# Nanobody variants against a Thermococcus DUF835 protein

Target, a DUF835 domain-containing protein from Thermococcus: MFLKGKIRGGPQKVLDYRVLPTVLRALPDRKVLITRKMPGEVPDSDVVHIWVTRVRHPQAVEPTNLYVIEQRVWDSLSKGARNVILDAFEYLLLENGLERTLRFVGKLRDMTLLSNSNFYVTVSDGVDERVLAMLKRIVE

Starting nanobody: QLQLVESGGGLVQAGGSMRLSCAASGTEDILIVGWHRQAPGKQRELVAKIILGNIFYDDSVKGRFTISRDNTKNTVYLQMNSLKVEDTAVYYCAALLENDPEKEYWGQGTQVTVSS

The predicted pose of the binder on its target:
């Protein structure tokens, strides 16, 4: 059992969704944000916005089009982004199921390792404990 | 709730070294922790911070200052080498908590004076 209140010794990759605005403002380099939030709902920052939605929009990607999200993330990393934030994990779980979503998360993590970049995933209190453990095992 | 207590400040000759400590007490996880400084007549400025494994330094201290942490002691450090007179300031430890990231917690500050 770990004591609460400690300054974390290693990189934290799975975050509470409520810290997202603060993290976006505080991280120093360009971010790729994969989110259900529409453009303009996040704080001003150096962000490449990937809007996961069925709405037609230049920044939008349908939730089942995981390959398209992967391509846009890779393009952004190739152009200098150094932080990838997945703020749509639970929605992707709903739309794609556990196996596909965890494989997708693993691919994003691999891309960030190859590009010397950081990868973060936001979750809510509603995520099943076993799913959270599997997610942490992939990214942390 | 979080309390931050700085220590390690004092008088040092230019070219010397000094290490500041910031002891954190509280039960919540810290999202961001760092050092700021305020020189006489100037605005408080960020010196260095740690966020999620990322370390940032202001350009004026890069290569001379090092921020680090010891999680067994719940303490963050600022190692200051090759000190200059213009590094003279009150140095503050500051943090944001994961569970309430809009609230800033500040220490009392510690004076660093660099003499020529």
């Amino acid at each position: 059992m770990f004591l609460k209140g400690k300054i974390r010794g290693g990189p934290q990759k799975v975050l509470d969704y409520r810290v997202l605005p603060t993290v976006l403002r505080a991280l120093p380099d360009r971010k790729v944000l994969i989110t259900r939030k529409m453009p303009g709902e996040v704080p001003d920052s150096d962000v490449v916005h990937i809007w996961v939605t069925r709405v037609r929009h230049p920044q939008a990607v349908e939730p089942t089009n995981l390959y398209v999200i992967e391509q846009r993330v890779w393009d952004s990393l190739s152009k200098g982004a150094r932080n990838v934030i997945l703020d749509a994990f639970e929605y992707l779980l709903l739309e794609n199921g556990l196996e596909r979503t965890l494989r997708f998360v693993g691919k994003l993590r691999d891309m960030t390792l190859l590009s010397n970049s950081n990868f973060y995933v936001t979750v809510s209190d509603g995520v099943d404990e076993r799913v959270l453990a599997m997610l942490k095992r992939i990214v942390e | 709730q979080l309390q931050l207590v700085e220590s390690g400040g004092g008088l040092v000759q230019a070219g010397g070294s000094m290490r500041l400590s910031c002891a954190a007490s509280g039960t919540e996880d810290i999202l961001i922790v760092g050092w700021h400084r305020q020189a006489p007549g100037k605005q408080r400025e960020l010196v260095a911070k740690i966020i999620l494994g990322n370390i940032f330094y202001d350009d004026s201290v890069k290569g001379r200052f090092t921020i680090s942490r010891d999680n067994t002691k719940n303490t963050v450090y600022l190692q200051m080498n090759s000190l200059k007179v213009e590094d003279t300031a009150v140095y503050y430890c500051a943090a944001l908590l994961e569970n309430d990231p809009e609230k800033e917690y500040w220490g009392q500050g510690t004076q660093v004076t660099v003499s020529s």

The site spans a helical stretch of the target around V19 to A26, nearby strands carrying L15, N118 and Y120, and an N-terminal loop. Both chains are numbered sequentially, without an antibody numbering scheme, and all mutations are in the binder. Every structure and binding effect here is computed rather than measured.

Each step mutates the parent, meaning the best design so far, and only an improvement replaces it.

## CDR1 and the N-terminal loop

Step 1 changes I to G at position 30, where the isoleucine rests against target I7. Following this mutation, predicted binding is reduced. The variant cannot be placed reliably on the target, perhaps because glycine removes a hydrophobic contact and loosens CDR1.

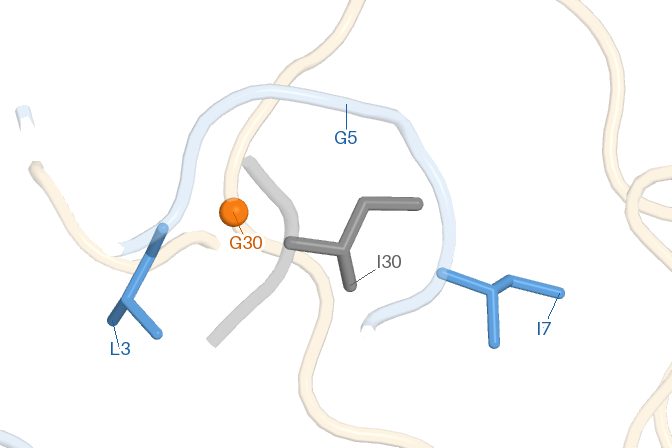
I to G at position 30 near target L3, G5 and I7, with the old side chain gray, the new one orange and target residues blue. These views use one predicted model apiece and draw its polar contacts as dashes; only those that persist from model to model count as bonds in the text.

Step 2 changes G to A at position 26, which grazes target K4 and G5. The modelled interface is better than the parent's, and A26 is carried forward. New backbone hydrogen bonds join A26 to target G5 and binder I30 to target K6 and R8, although binder N71 and E98 lose hydrogen bonds. Alanine may favor a loop shape that suits this pairing.

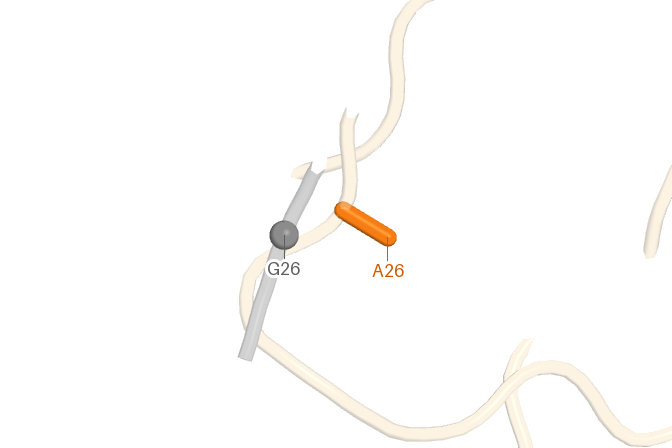
G to A at position 26, with no target residue near enough to draw.

Step 3 changes T to L at position 27, which brushes target L3 and G5. The variant is predicted to bind less tightly than the parent. L27 finds no lasting partner, and CDR1 loses hydrogen bonds to target K6 and R8, apparently outweighing new ones from binder E98.

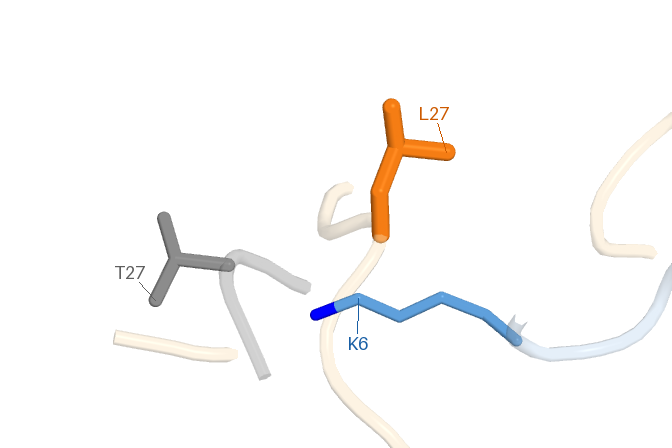
T to L at position 27 near target K6, with the old binder laid onto the new pose.

## Contacts across the three CDRs

Step 4 changes E to T at position 98 in CDR3, where the glutamate forms a salt bridge with target R8. With this mutation, binding is expected to go down. T98 only skims target Q12 and V19, and the binder shifts, plausibly because a short neutral side chain cannot replace the charge pair.

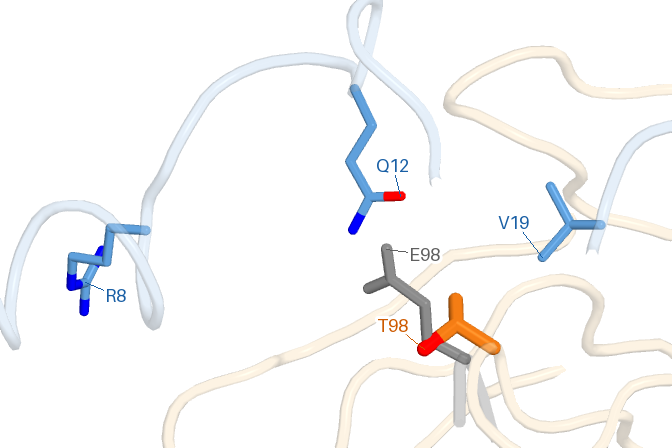
E to T at position 98, with target R8, Q12 and V19.

Step 5 changes N to I at position 54 in CDR2, whose amide hydrogen-bonds to target N118 and Y120. Given isoleucine, the binder is predicted to bind worse. I54 leans on target P28 instead, which seems a poor exchange for those bonds.

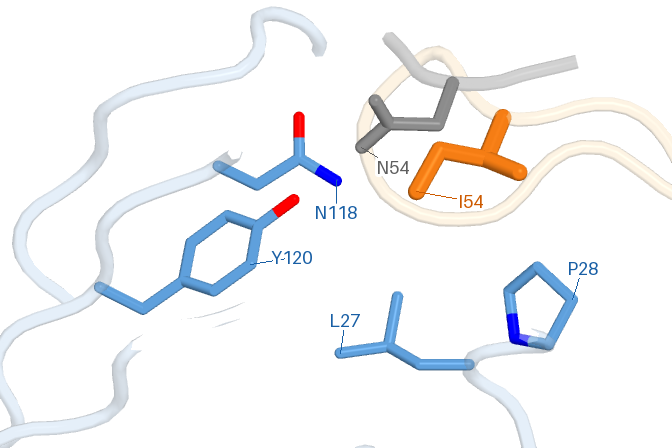
N to I at position 54, with target L27, P28, N118 and Y120.

Step 6 changes T to V at position 27, lightly touching target L3 and G5. Here, computed binding gets worse. V27 grazes target K4, while CDR1 again loses hydrogen bonds to the target backbone. Valine resembles threonine in shape, so the hydroxyl may help organize the loop.

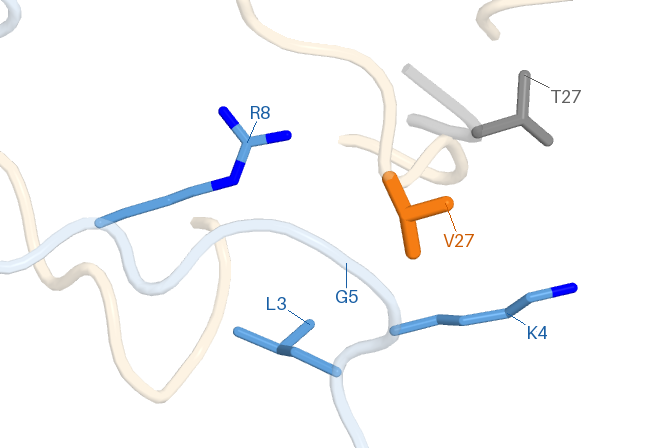
T to V at position 27, with target L3, K4, G5 and R8.

Step 7 combines E to W at position 28 and I to Q at position 30. E28 skims target G5 and K6, while I30 lies against target I7 and bonds to the neighboring backbone. Following these mutations, predicted binding is reduced. W28 holds no stable contact, Q30 scarcely reaches target R8, and the binder moves. Losing I30 is a plausible cause, as in step 1, but the effects are not separated.

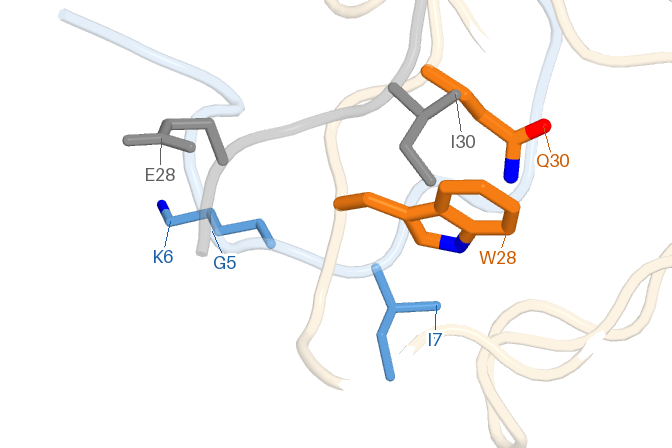
I to Q at position 30 and E to W at position 28, with target G5, K6 and I7.

Step 8 changes T to K at position 27, D to R at position 29 and E to D at position 98. T27 sits at the interface's edge, D29 bonds to the backbone of target K6, and both acids contact target R8. The modelled interface is worse than the parent's. In a shifted pose, K27 has no partner, D98 hydrogen-bonds to target Q12, and R29 pairs with target E140 but approaches target K136. Added positive charge may suit this basic region poorly.

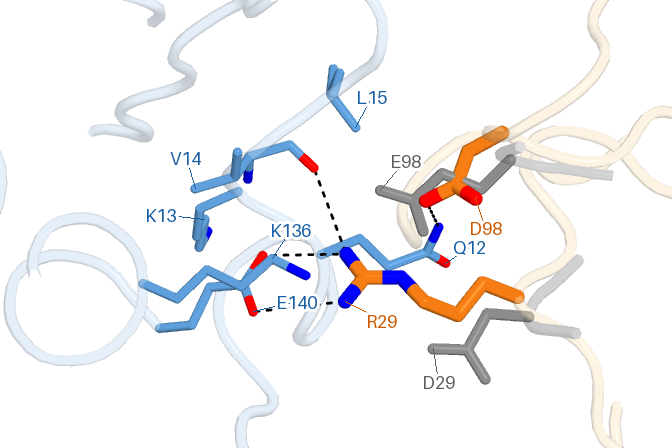
D to R at position 29 and E to D at position 98 near target Q12, V14, K136 and E140, with the old binder laid onto the new pose.

Step 9 changes T to A at position 27, I to T at position 51 and N to D at position 54. T27 is peripheral, I51 lies against target A26 and L27, and N54 bonds to target N118 and Y120. This variant is predicted to bind far less tightly, and no dependable pose emerges. Reduced hydrophobic contact and a charge replacing the amide could both contribute.

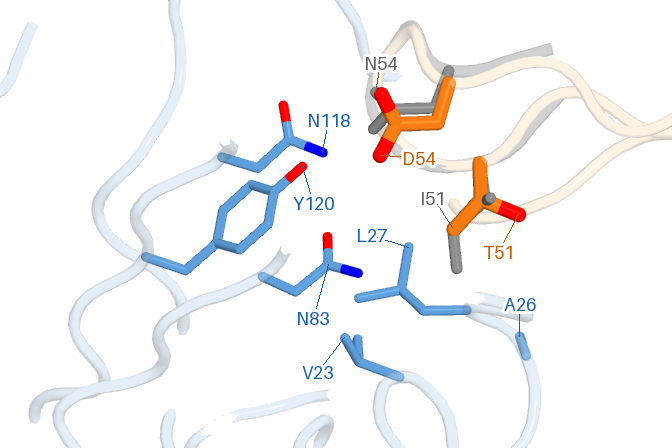
N to D at position 54 and I to T at position 51 near target A26, L27, N118 and Y120, with the variant laid onto the parent's pose.

Step 10 changes N to Q at position 54 and E to Y at position 98. The old residues bond to target N118 and Y120, and to target R8, respectively. With both mutations, binding is expected to go up sharply, and both are carried forward. Q54 keeps those partners and also hydrogen-bonds to target N83. Y98 lies against target L15, D16 and V19, bonding to the D16 backbone. Longer reach and aromatic packing probably outweigh the hydrogen bonds that CDR1 loses, though neither mutation can be credited alone.

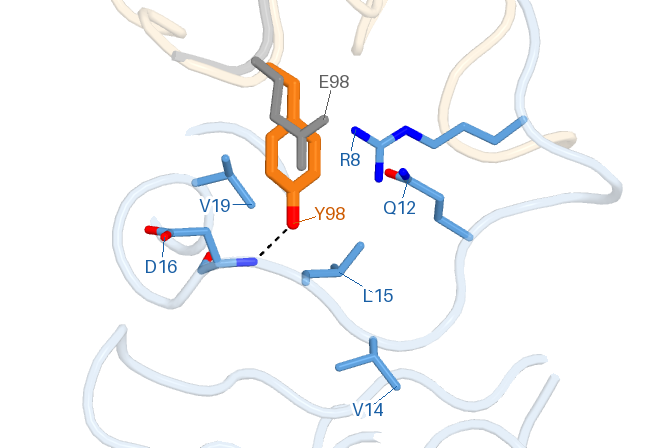
E to Y at position 98, with target R8, Q12, L15, D16 and V19.

## CDR3 and neighboring loops along the helix

Step 11 changes A to G at position 26, E to G at position 28 and Y to W at position 98. The first two brush the target's N-terminal loop, while Y98 covers target L15, D16 and V19. Given these mutations, the binder is predicted to bind about the same, so the parent stays. W98 meets target Q12, L15 and V19, and G26 bonds to the backbone of target G5. Another aromatic ring appears acceptable at 98.

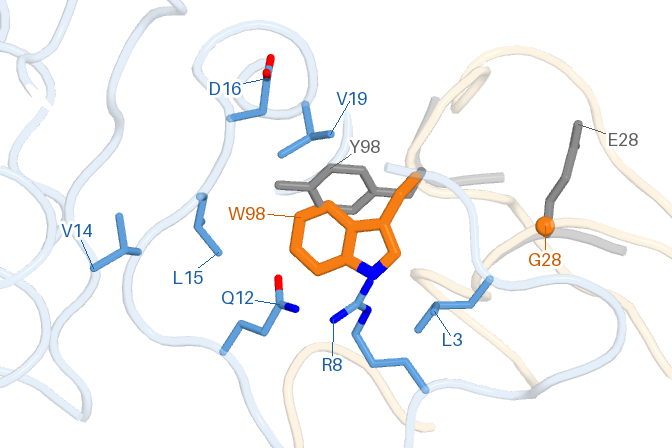
Y to W at position 98 and E to G at position 28, with target Q12, L15, D16 and V19.

Step 12 changes T to Y at position 27, I to F at position 32 and Y to L at position 98. T27 grazes target G5, I32 grazes target T22 and A26, and Y98 rests on the patch around target L15. Here, computed binding gets much worse. Neither new ring finds a steady partner, L98 contacts target Q12, and the binder shifts. Losing the ring at 98 or adding bulk at 32 may be responsible.

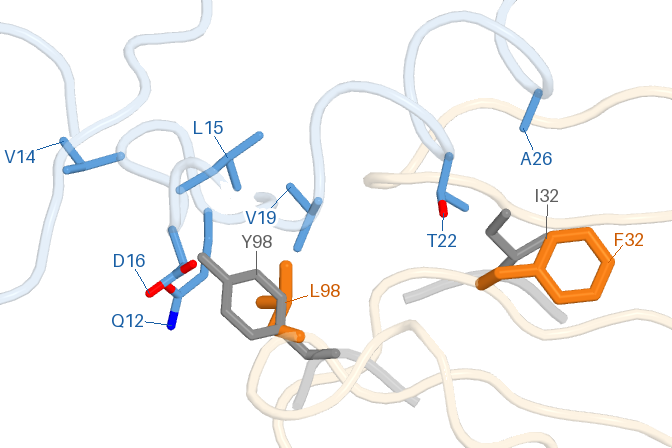
Y to L at position 98 and I to F at position 32, with target Q12, L15, V19, T22 and A26.

Step 13 changes T to Y at position 27, K to R at position 49 and P to Q at position 101. T27 skims target G5, K49 bonds to the backbone of target A26, and P101 touches target V19 and T22. Following these mutations, predicted binding is essentially unaltered, and none is kept. R49 and Q101 preserve the old contacts while Y27 stays marginal, which may explain the tolerance.

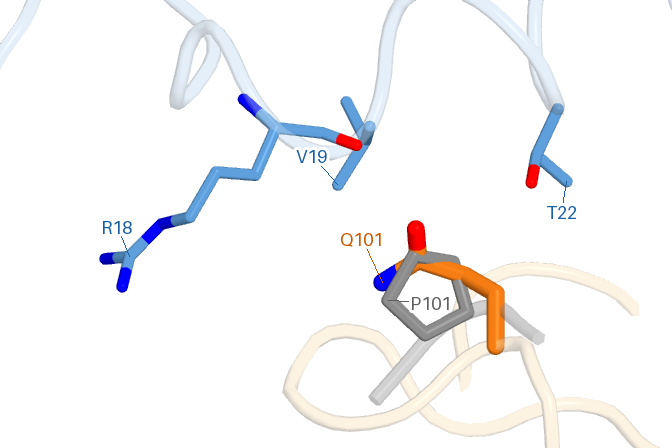
P to Q at position 101, with target R18, V19 and T22.

Step 14 changes A to G at position 26, E to N at position 28 and Y to F at position 98. A26 and E28 lightly touch the target's N-terminal loop, and Y98 both contacts and hydrogen-bonds to target D16. The modelled interface is better than the parent's, and all three mutations are carried forward. F98 rests against target Q12, while G26 and N28 have no lasting contacts. These contacts do not explain the gain.

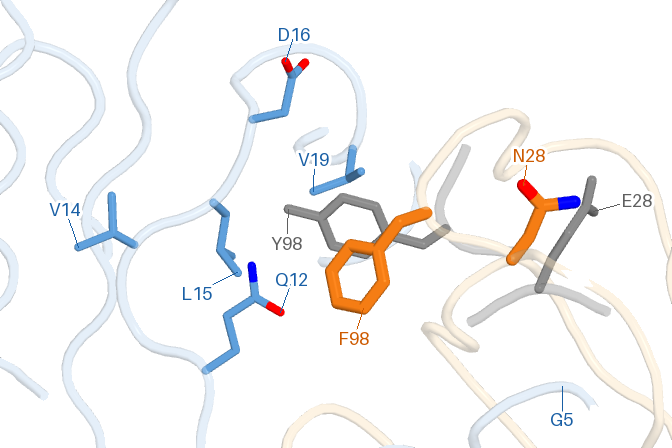
Y to F at position 98 and E to N at position 28, with target G5, Q12, L15, D16 and V19.

## The CDR2 face and CDR1

Step 15 changes I to V at positions 32 and 51. I32 brushes target T22 and A26, and I51 sits against target A26 and L27. The variant is predicted to bind about as tightly as the parent, which stays. V51 keeps both partners and V32 still grazes target A26, so slightly smaller hydrophobic residues seem sufficient.

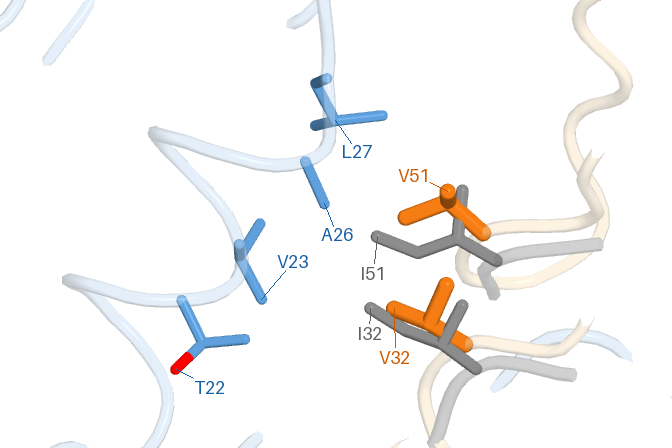
I to V at positions 51 and 32, with target T22, V23, A26 and L27.

Step 16 changes Q to I at position 54, which hydrogen-bonds to target N83, N118 and Y120. With this mutation, binding is expected to go down steeply. I54 touches target P28 and N118, but its side chain cannot hydrogen-bond. Together with step 5, this suggests that the patch needs a polar partner.

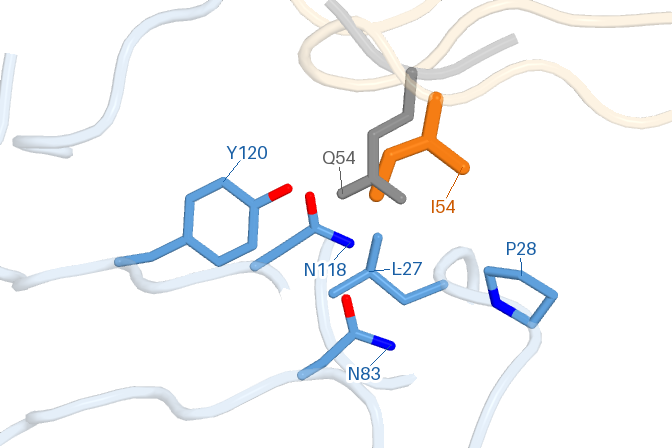
Q to I at position 54, with target P28, N83, N118 and Y120.

Step 17 changes G to S at position 26, which has no steady partner. Given serine, the binder is predicted to bind much the same, and the parent stays. The pose shifts, but S26 also remains unengaged, suggesting that this position matters little in this parent.

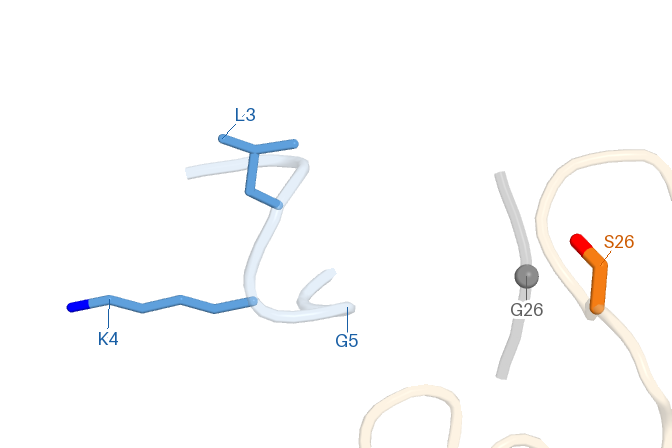
G to S at position 26, with target L3, K4 and G5.

## The whole interface

The best design comes from step 14 and is predicted to bind far better than the start, from which it differs by N28, Q54 and F98.

Its sequence: QLQLVESGGGLVQAGGSMRLSCAASGTNDILIVGWHRQAPGKQRELVAKIILGQIFYDDSVKGRFTISRDNTKNTVYLQMNSLKVEDTAVYYCAALLFNDPEKEYWGQGTQVTVSS

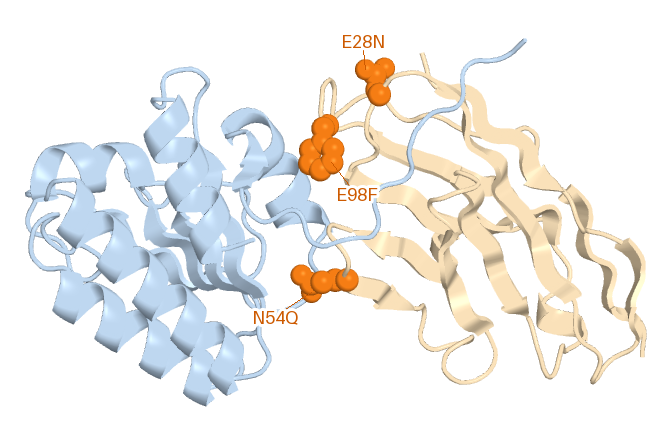
The final complex, with the target pale blue, the binder pale orange and side chains that differ from the start as orange spheres.

The predictions favor a neutral amide at binder position 54, with glutamine reaching target N83, N118 and Y120, and an aromatic ring at 98, phenylalanine in the best design. Binder L31, I51, L52, F56 and P101 cover the largely hydrophobic target surface from L15 to P28, while binder K49 bonds to the backbone of target A26. Of these, L31, L52 and F56 are never varied, and R49, V51 and Q101 appear tolerated in the combinations tried.

The predictions disfavor isoleucine at 54, threonine at 98, glycine at 30, and leucine or valine at 27. Aspartate at 54, leucine or aspartate at 98, phenylalanine at 32 and added positive charge in CDR1 also warrant caution, although each occurs only alongside other mutations.